The target is the beta subunit of phenylalanyl-tRNA synthetase.

Target sequence: MITSTNKEAYPNTLIVILGHDEGRSSFEEKEDVTRVTNDKGETIGFNFFNVDKLIDFDKLPNGPVKLSDDELEALNKKLAEVGFDDKLEYGKPTLVYGYVKTCEKHPDSDHLHVTTIEVGDGEEHQIVCGAPNIAQGQKVVVALPGTLMPNGAQIWPGKLRGVDSYGMICSARELGLPHAPQKRGIMVVPDSFEVGAEFEPTKCDELIASGEITL

Starting minibinder: NDIEEELEFMERVLRELLEKAKEKGNEQLIRLVEYAMEVLERKVAAYYDDDDDDEEVRYSRNNLNLDAIFTMVLRRVKEDLGADEILDIYRR

Predicted starting complex, target first:
Amino acid sequence: MITSTNKEAYPNTLIVILGHDEGRSSFEEKEDVTRVTNDKGETIGFNFFNVDKLIDFDKLPNGPVKLSDDELEALNKKLAEVGFDDKLEYGKPTLVYGYVKTCEKHPDSDHLHVTTIEVGDGEEHQIVCGAPNIAQGQKVVVALPGTLMPNGAQIWPGKLRGVDSYGMICSARELGLPHAPQKRGIMVVPDSFEVGAEFEPTKCDELIASGEITL
Amino acid sequence: NDIEEELEFMERVLRELLEKAKEKGNEQLIRLVEYAMEVLERKVAAYYDDDDDDEEVRYSRNNLNLDAIFTMVLRRVKEDLGADEILDIYRR
């Protein structure tokens, strides 16, 4: 679940994104709450207008937001009050360490590779990667579907030249790390990192600054 | 197709709303409509891009939920300009 603000474009409003906006969608407004649904009837988002009536909006950062349990409870109370049956919760971390199990050339590209990435709990994701340094046996940072990147990119399932991709393998620049090198490439973390553990931005940035992580 | 017709309709609606926001001098509505038009332009470009598997393009996307933003625009227009402005545009 993505929660975000844009205080310049739409002040006093909270955006909730639950699904990919690809194709036809519809919306239903009840009081200050709008629900967005896809053509399969699945809820893909909510807009909370006049949200300062529910939570302390001024304390929220601009852009990506992590709501507290009390803030989520207030939103869920409002949804139930206006008659929406949806319940908002963040779920599992979507930005995790992964292991590149396989890495093959893409059949229809000279610069893409098709990878199988282990992401913990016996889960594997096929991910298409265009980074010049991608290779089998690396530990990497993986943005799974439902991730909002620091640059505002949303990560959803898709196709790259006809091959399915269920995430993104991240560079230090895409992760917004202060010491990120200006060189193109994915960030490779030390072998000691635990596959499936949540990404640790401060720890990784310190390792970049010390020279232990070089991409 | 239905997606192309929807994108063209949204573009027409946003263009009309921007003109009316400028006539009223409503600076906040102007910024909101301009932002919505930018998101629409990105979605239109992605829809008509026949190189949909370009990894570099995918990494640079700022894909916000277009329907969520369009809903904000319609709500703000209703509040600031009145529901009749929306109905006039939809009837065109």

All structures and binding effects described here, however plausible, are computed rather than measured.

Q: The first round makes the replacements Q28K and L32V in the binder's second helix. The starting design has no reliable placement on the target, so neither residue has assigned contacts. What happens?

A: Predicted affinity decreases, and the starting design remains the parent sequence, the best so far. The variant cannot be placed reliably either, so contacts offer no explanation.

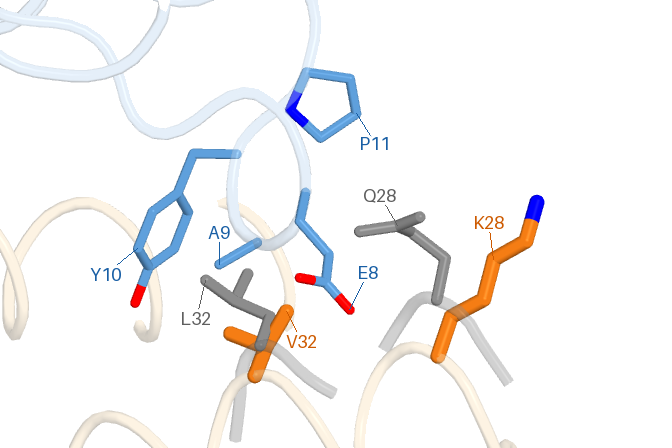
Q28K and L32V near target E8, A9, Y10 and P11, with old side chains gray, new ones orange and target residues blue. Here and below, any dashes link polar atoms that lie close in one sampled model; some don't hold up in repeat predictions, and the text doesn't count them.

Q: Still without contacts to go on, what comes of R58S in the binder's long loop and K78R in its third helix?

A: The pair brings a predicted gain and enters the parent sequence. The binder now has a defined position, with R78 forming a salt bridge to target E29 and S58 grazing target L160. Arginine's broad charged group may suit E29 better than lysine does, but either replacement could be responsible.

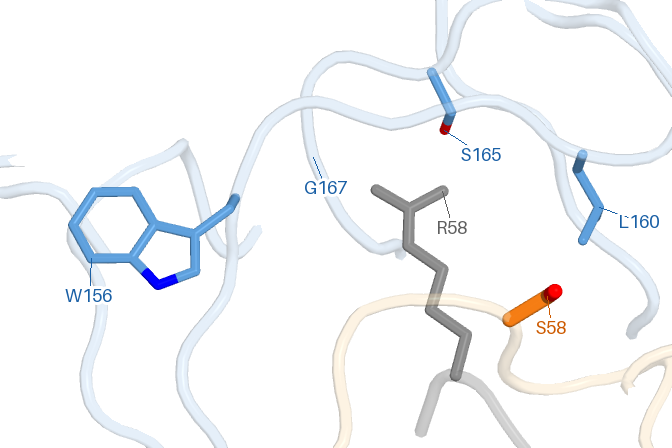
R58S beside target W156, L160, S165 and G167.

Q: Binder loop residue E56 forms a salt bridge with target R173. In the third helix, T71 rests against target F27 and hydrogen-bonds to target N47. How do E56W and T71L fare?

A: Together they are expected to hurt, and are dropped. The binder loses its reliable placement, possibly because tryptophan cannot pair charges with R173 and leucine's side chain cannot hydrogen-bond to N47.

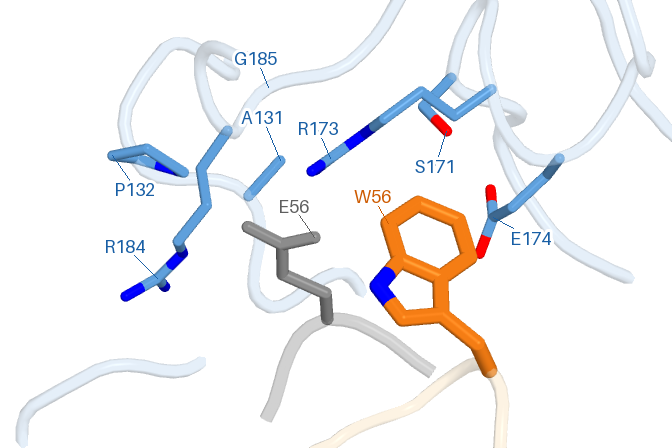
E56W, laid onto the earlier pose, near target S171, R173, E174 and R184.

Q: D67, early in the binder's third helix, lies against target S25 and hydrogen-bonds to it. What does D67A do?

A: Predicted affinity increases, and A67 is carried forward. It makes a backbone hydrogen bond with target D21. Removing a negative charge near that aspartate probably lets the start of the helix settle against it, outweighing the lost bond.

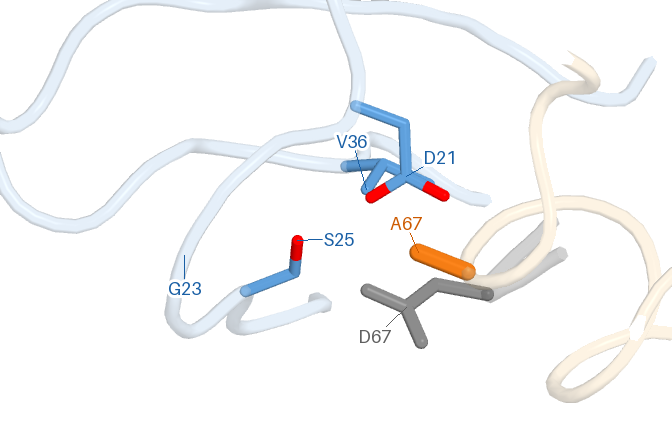
D67A among target D21, G23, S25 and V36.

Q: Binder T71 meets target F27, T34 and N47, while its neighbour M72 nestles among target Y10, T13, I15, N47 and F49. What follows from T71N with M72I?

A: This round is predicted to be advantageous, and both replacements join the parent sequence. Each keeps its partners, including the hydrogen bond from position 71 to target N47. Binder A68, F70 and R76 gain contacts with target I15, F27 and T13, respectively, while binder D53 loses its salt bridge to target R161 and binder I69 eases off target Y10. Branched isoleucine may fit the largely hydrophobic patch more snugly while asparagine preserves the polar link, though their contributions cannot be separated.

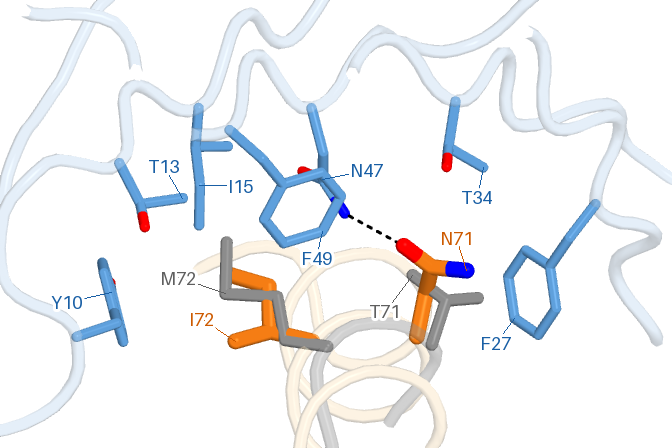
T71N and M72I with target Y10, T13, I15, F27, T34, N47 and F49.

Q: In the binder's second helix, L32 leans on target Y10. In its third, A68 touches target I15 and makes a backbone hydrogen bond with target N47. What about L32A with A68N?

A: Predicted affinity is about the same, so the parent sequence stands. Both residues keep their partners. Binder A32 and A36 add backbone hydrogen bonds with target Y10, and N68 adds bonds to target N47 and the backbone of target V16 and F46. These bonds may merely repay the cost of taking polar groups out of water.

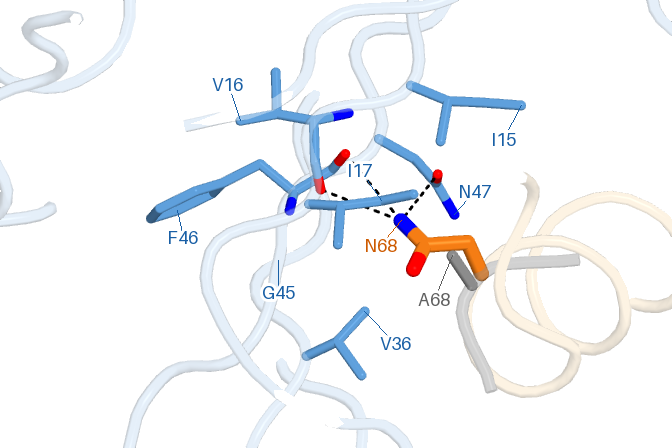
A68N near target I15, V16, F46 and N47.

Q: I69, in the binder's third helix, only brushes target Y10 and I15. What is the effect of I69A?

A: The result is a predicted loss, and I69 stays. Alanine still grazes target Y10, but the binder shifts, and its Q28 loses contact with target P11 and hydrogen bonds to the backbone of target E8 and A9. Isoleucine may help position the helices in this parent sequence despite its light contact.

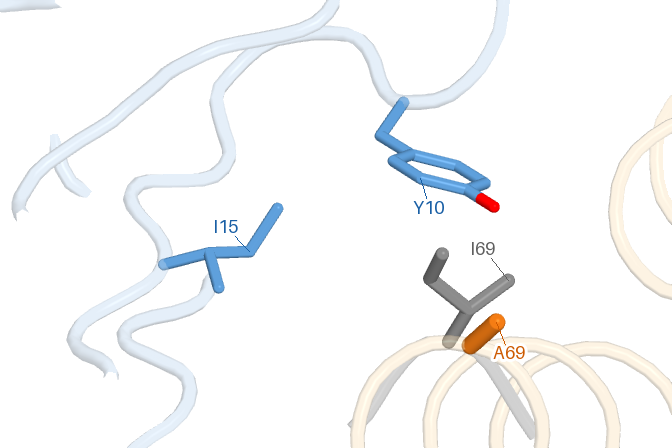
I69A beside target Y10 and I15.

Q: Binder N65, just before the third helix, sits against target I17 and D21. How does N65S compare?

A: It is predicted to be tolerated, with no clear gain, and is not kept. Serine retains target I17 and trades the D21 contact for a hydrogen bond to target Q154, apparently an even exchange.

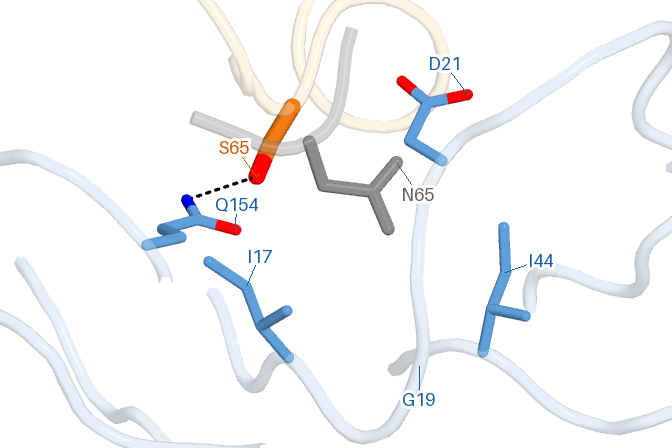
N65S with target I17, D21 and Q154.

Q: In the binder's loop, D50 has no lasting partner, whereas D52 lies against target R161, making a salt bridge and a backbone hydrogen bond. What do D50K and D52S do?

A: Modelled binding hardly changes, and neither is adopted. The new residues make no stable target contacts, but binder D53 takes up a salt bridge with R161, which may cover for the missing aspartate.

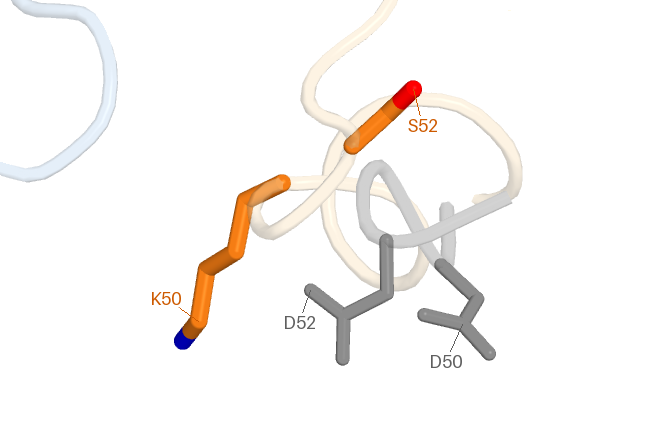
D50K and D52S, with the old binder laid onto the new pose and no target residue close enough to draw.

Q: This round pairs D50K, at that unengaged position, with R61K, where the binder's loop arginine skims target A153. What results?

A: There is neither a predicted gain nor a loss, so the parent sequence holds. K50 grazes target K159, and K61 finds no regular partner. Binder D53 again pairs with target R161, while binder D52 loses some contact with it. Both replaced positions seem peripheral.

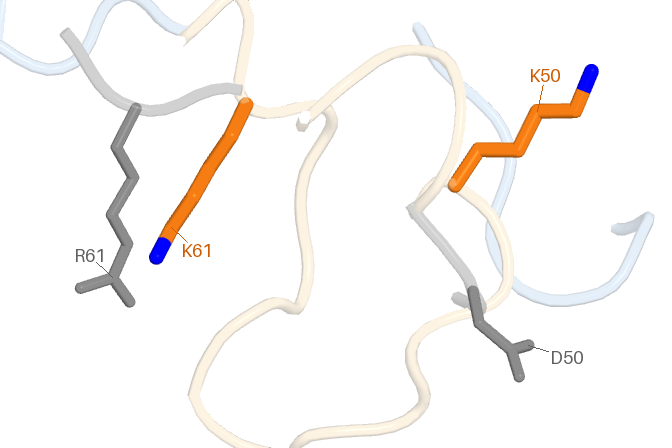
D50K and R61K, with the old binder laid onto the new pose and no target residue within drawing range.

Q: Binder loop residue S60 lightly touches target A153 and Q154. What happens with S60P?

A: Proline leaves predicted affinity roughly level and is not retained. It settles against target L160, but that hydrophobic contact may be too small to matter, or offset by constraints on the backbone.

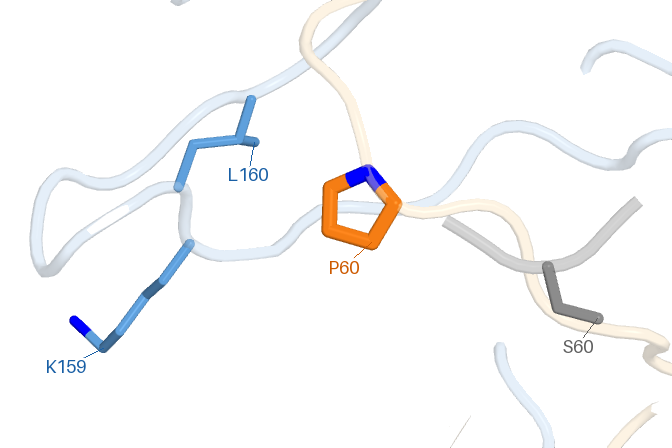
S60P near target K159 and L160, with the old binder laid onto the new pose.

Q: Binder D52 pairs with target R161, and binder S58 just reaches target L160. How does the loop respond to D52S with S58M?

A: The pair is expected neither to help nor to hurt, and is set aside. S52 lets go of R161, while M58 stretches along target G158, K159 and L160. Binder E55 gains contacts with target C129 and L160, and binder N65 hydrogen-bonds to target Q154. The changes may cancel, or each may be worth little.

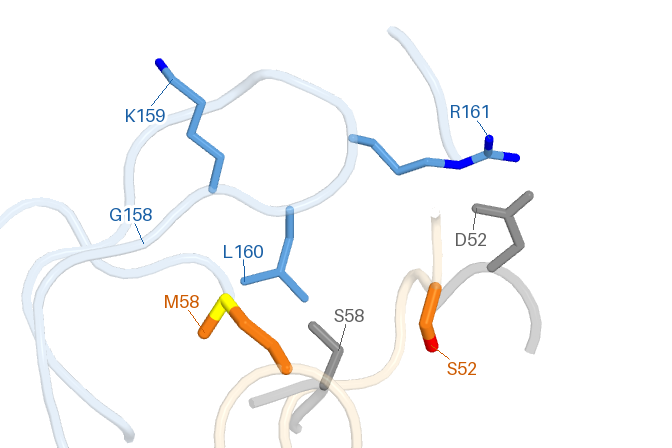
D52S and S58M beside target G158, K159, L160 and R161.

Q: Binder loop residue L64 grazes target G152 and Q154, and binder I72 sits among target Y10, T13, I15, N47 and F49. What comes of L64F with I72K?

A: The combination is predicted to be severely damaging and is discarded. No dependable binding arrangement remains. Burying lysine's charge in a largely hydrophobic patch is the likeliest cause, although the bulkier F64 may contribute.

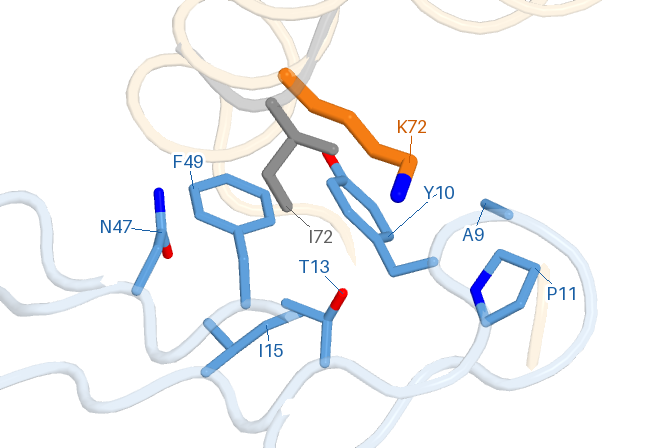
I72K among target Y10, T13, I15, N47 and F49.

Q: Binder S60 and R61 both skim target A153, and S60 also reaches target Q154. What if S60P and R61K come together?

A: Computed affinity stays about where it was, and the parent sequence is unchanged. P60 lies along target G158, K159 and L160, while K61 has no persistent contact. Again, covering this stretch of the target seems to add little.

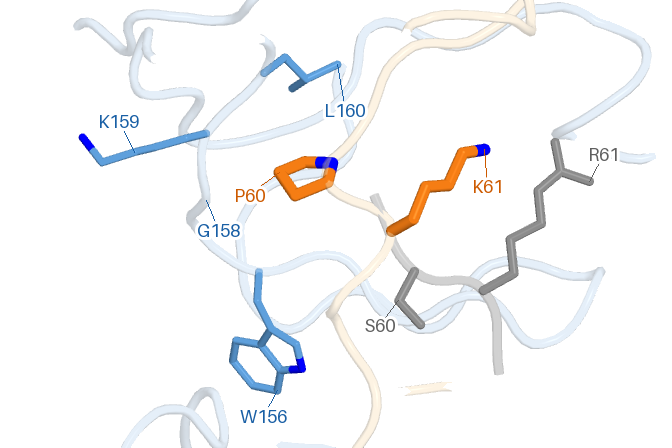
S60P and R61K near target W156, G158, K159 and L160, with the old binder laid onto the new pose.

Q: Binder L32 rests on target Y10, and binder I69 brushes target Y10 and I15. What do L32A and I69A do together?

A: They are predicted to be tolerated but bring no clear gain, so neither is kept. The binder shifts, both alanines meet target Y10, and binder A32 and A36 form backbone hydrogen bonds with it, while binder A68 leaves target I15. Since I69A alone gives a predicted loss, shrinking residue 32 may compensate by letting Y10 approach the second helix.

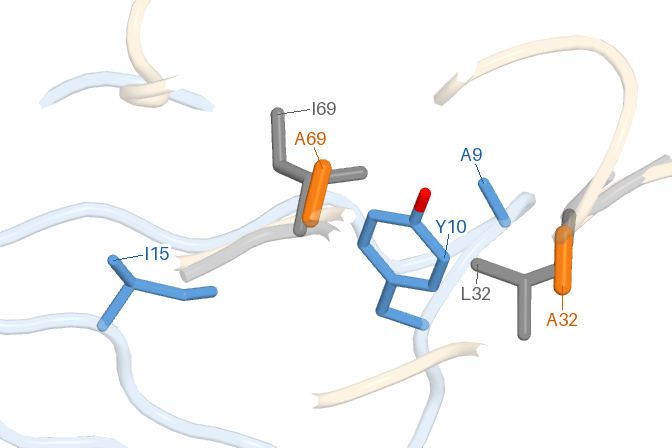
L32A and I69A beside target A9, Y10 and I15.

The best design overall carries R58S, D67A, T71N, M72I and K78R, for a large predicted gain over the start.

Final sequence: NDIEEELEFMERVLRELLEKAKEKGNEQLIRLVEYAMEVLERKVAAYYDDDDDDEEVSYSRNNLNLAAIFNIVLRRVREDLGADEILDIYRR

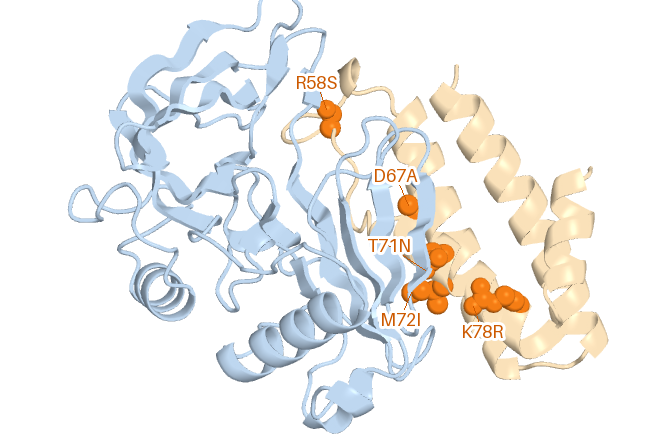
The whole final complex, with the target pale blue, the binder pale orange and side chains that differ from the start as orange spheres.

The predictions favor an interface built around the binder's third helix. Position 72 suits a hydrophobic side chain facing target Y10, I15 and F49. Position 71 suits a compact polar residue that hydrogen-bonds to target N47, with binder F70 alongside on target F27. At position 67, near target D21, small uncharged alanine is preferred to aspartate. Binder R75 and R78 supply positive charge for target E29, and R75 also pairs with target D32.

In support, the binder's second helix covers target E8 to P11, and its acidic loop residues meet target R161 and R184. Extra loop contact around target L160 brings no predicted benefit. The predictions argue against trimming binder I69 on its own and, from paired replacements only, against a charge at 72 or hydrophobic replacements for the polar residues at 56 and 71.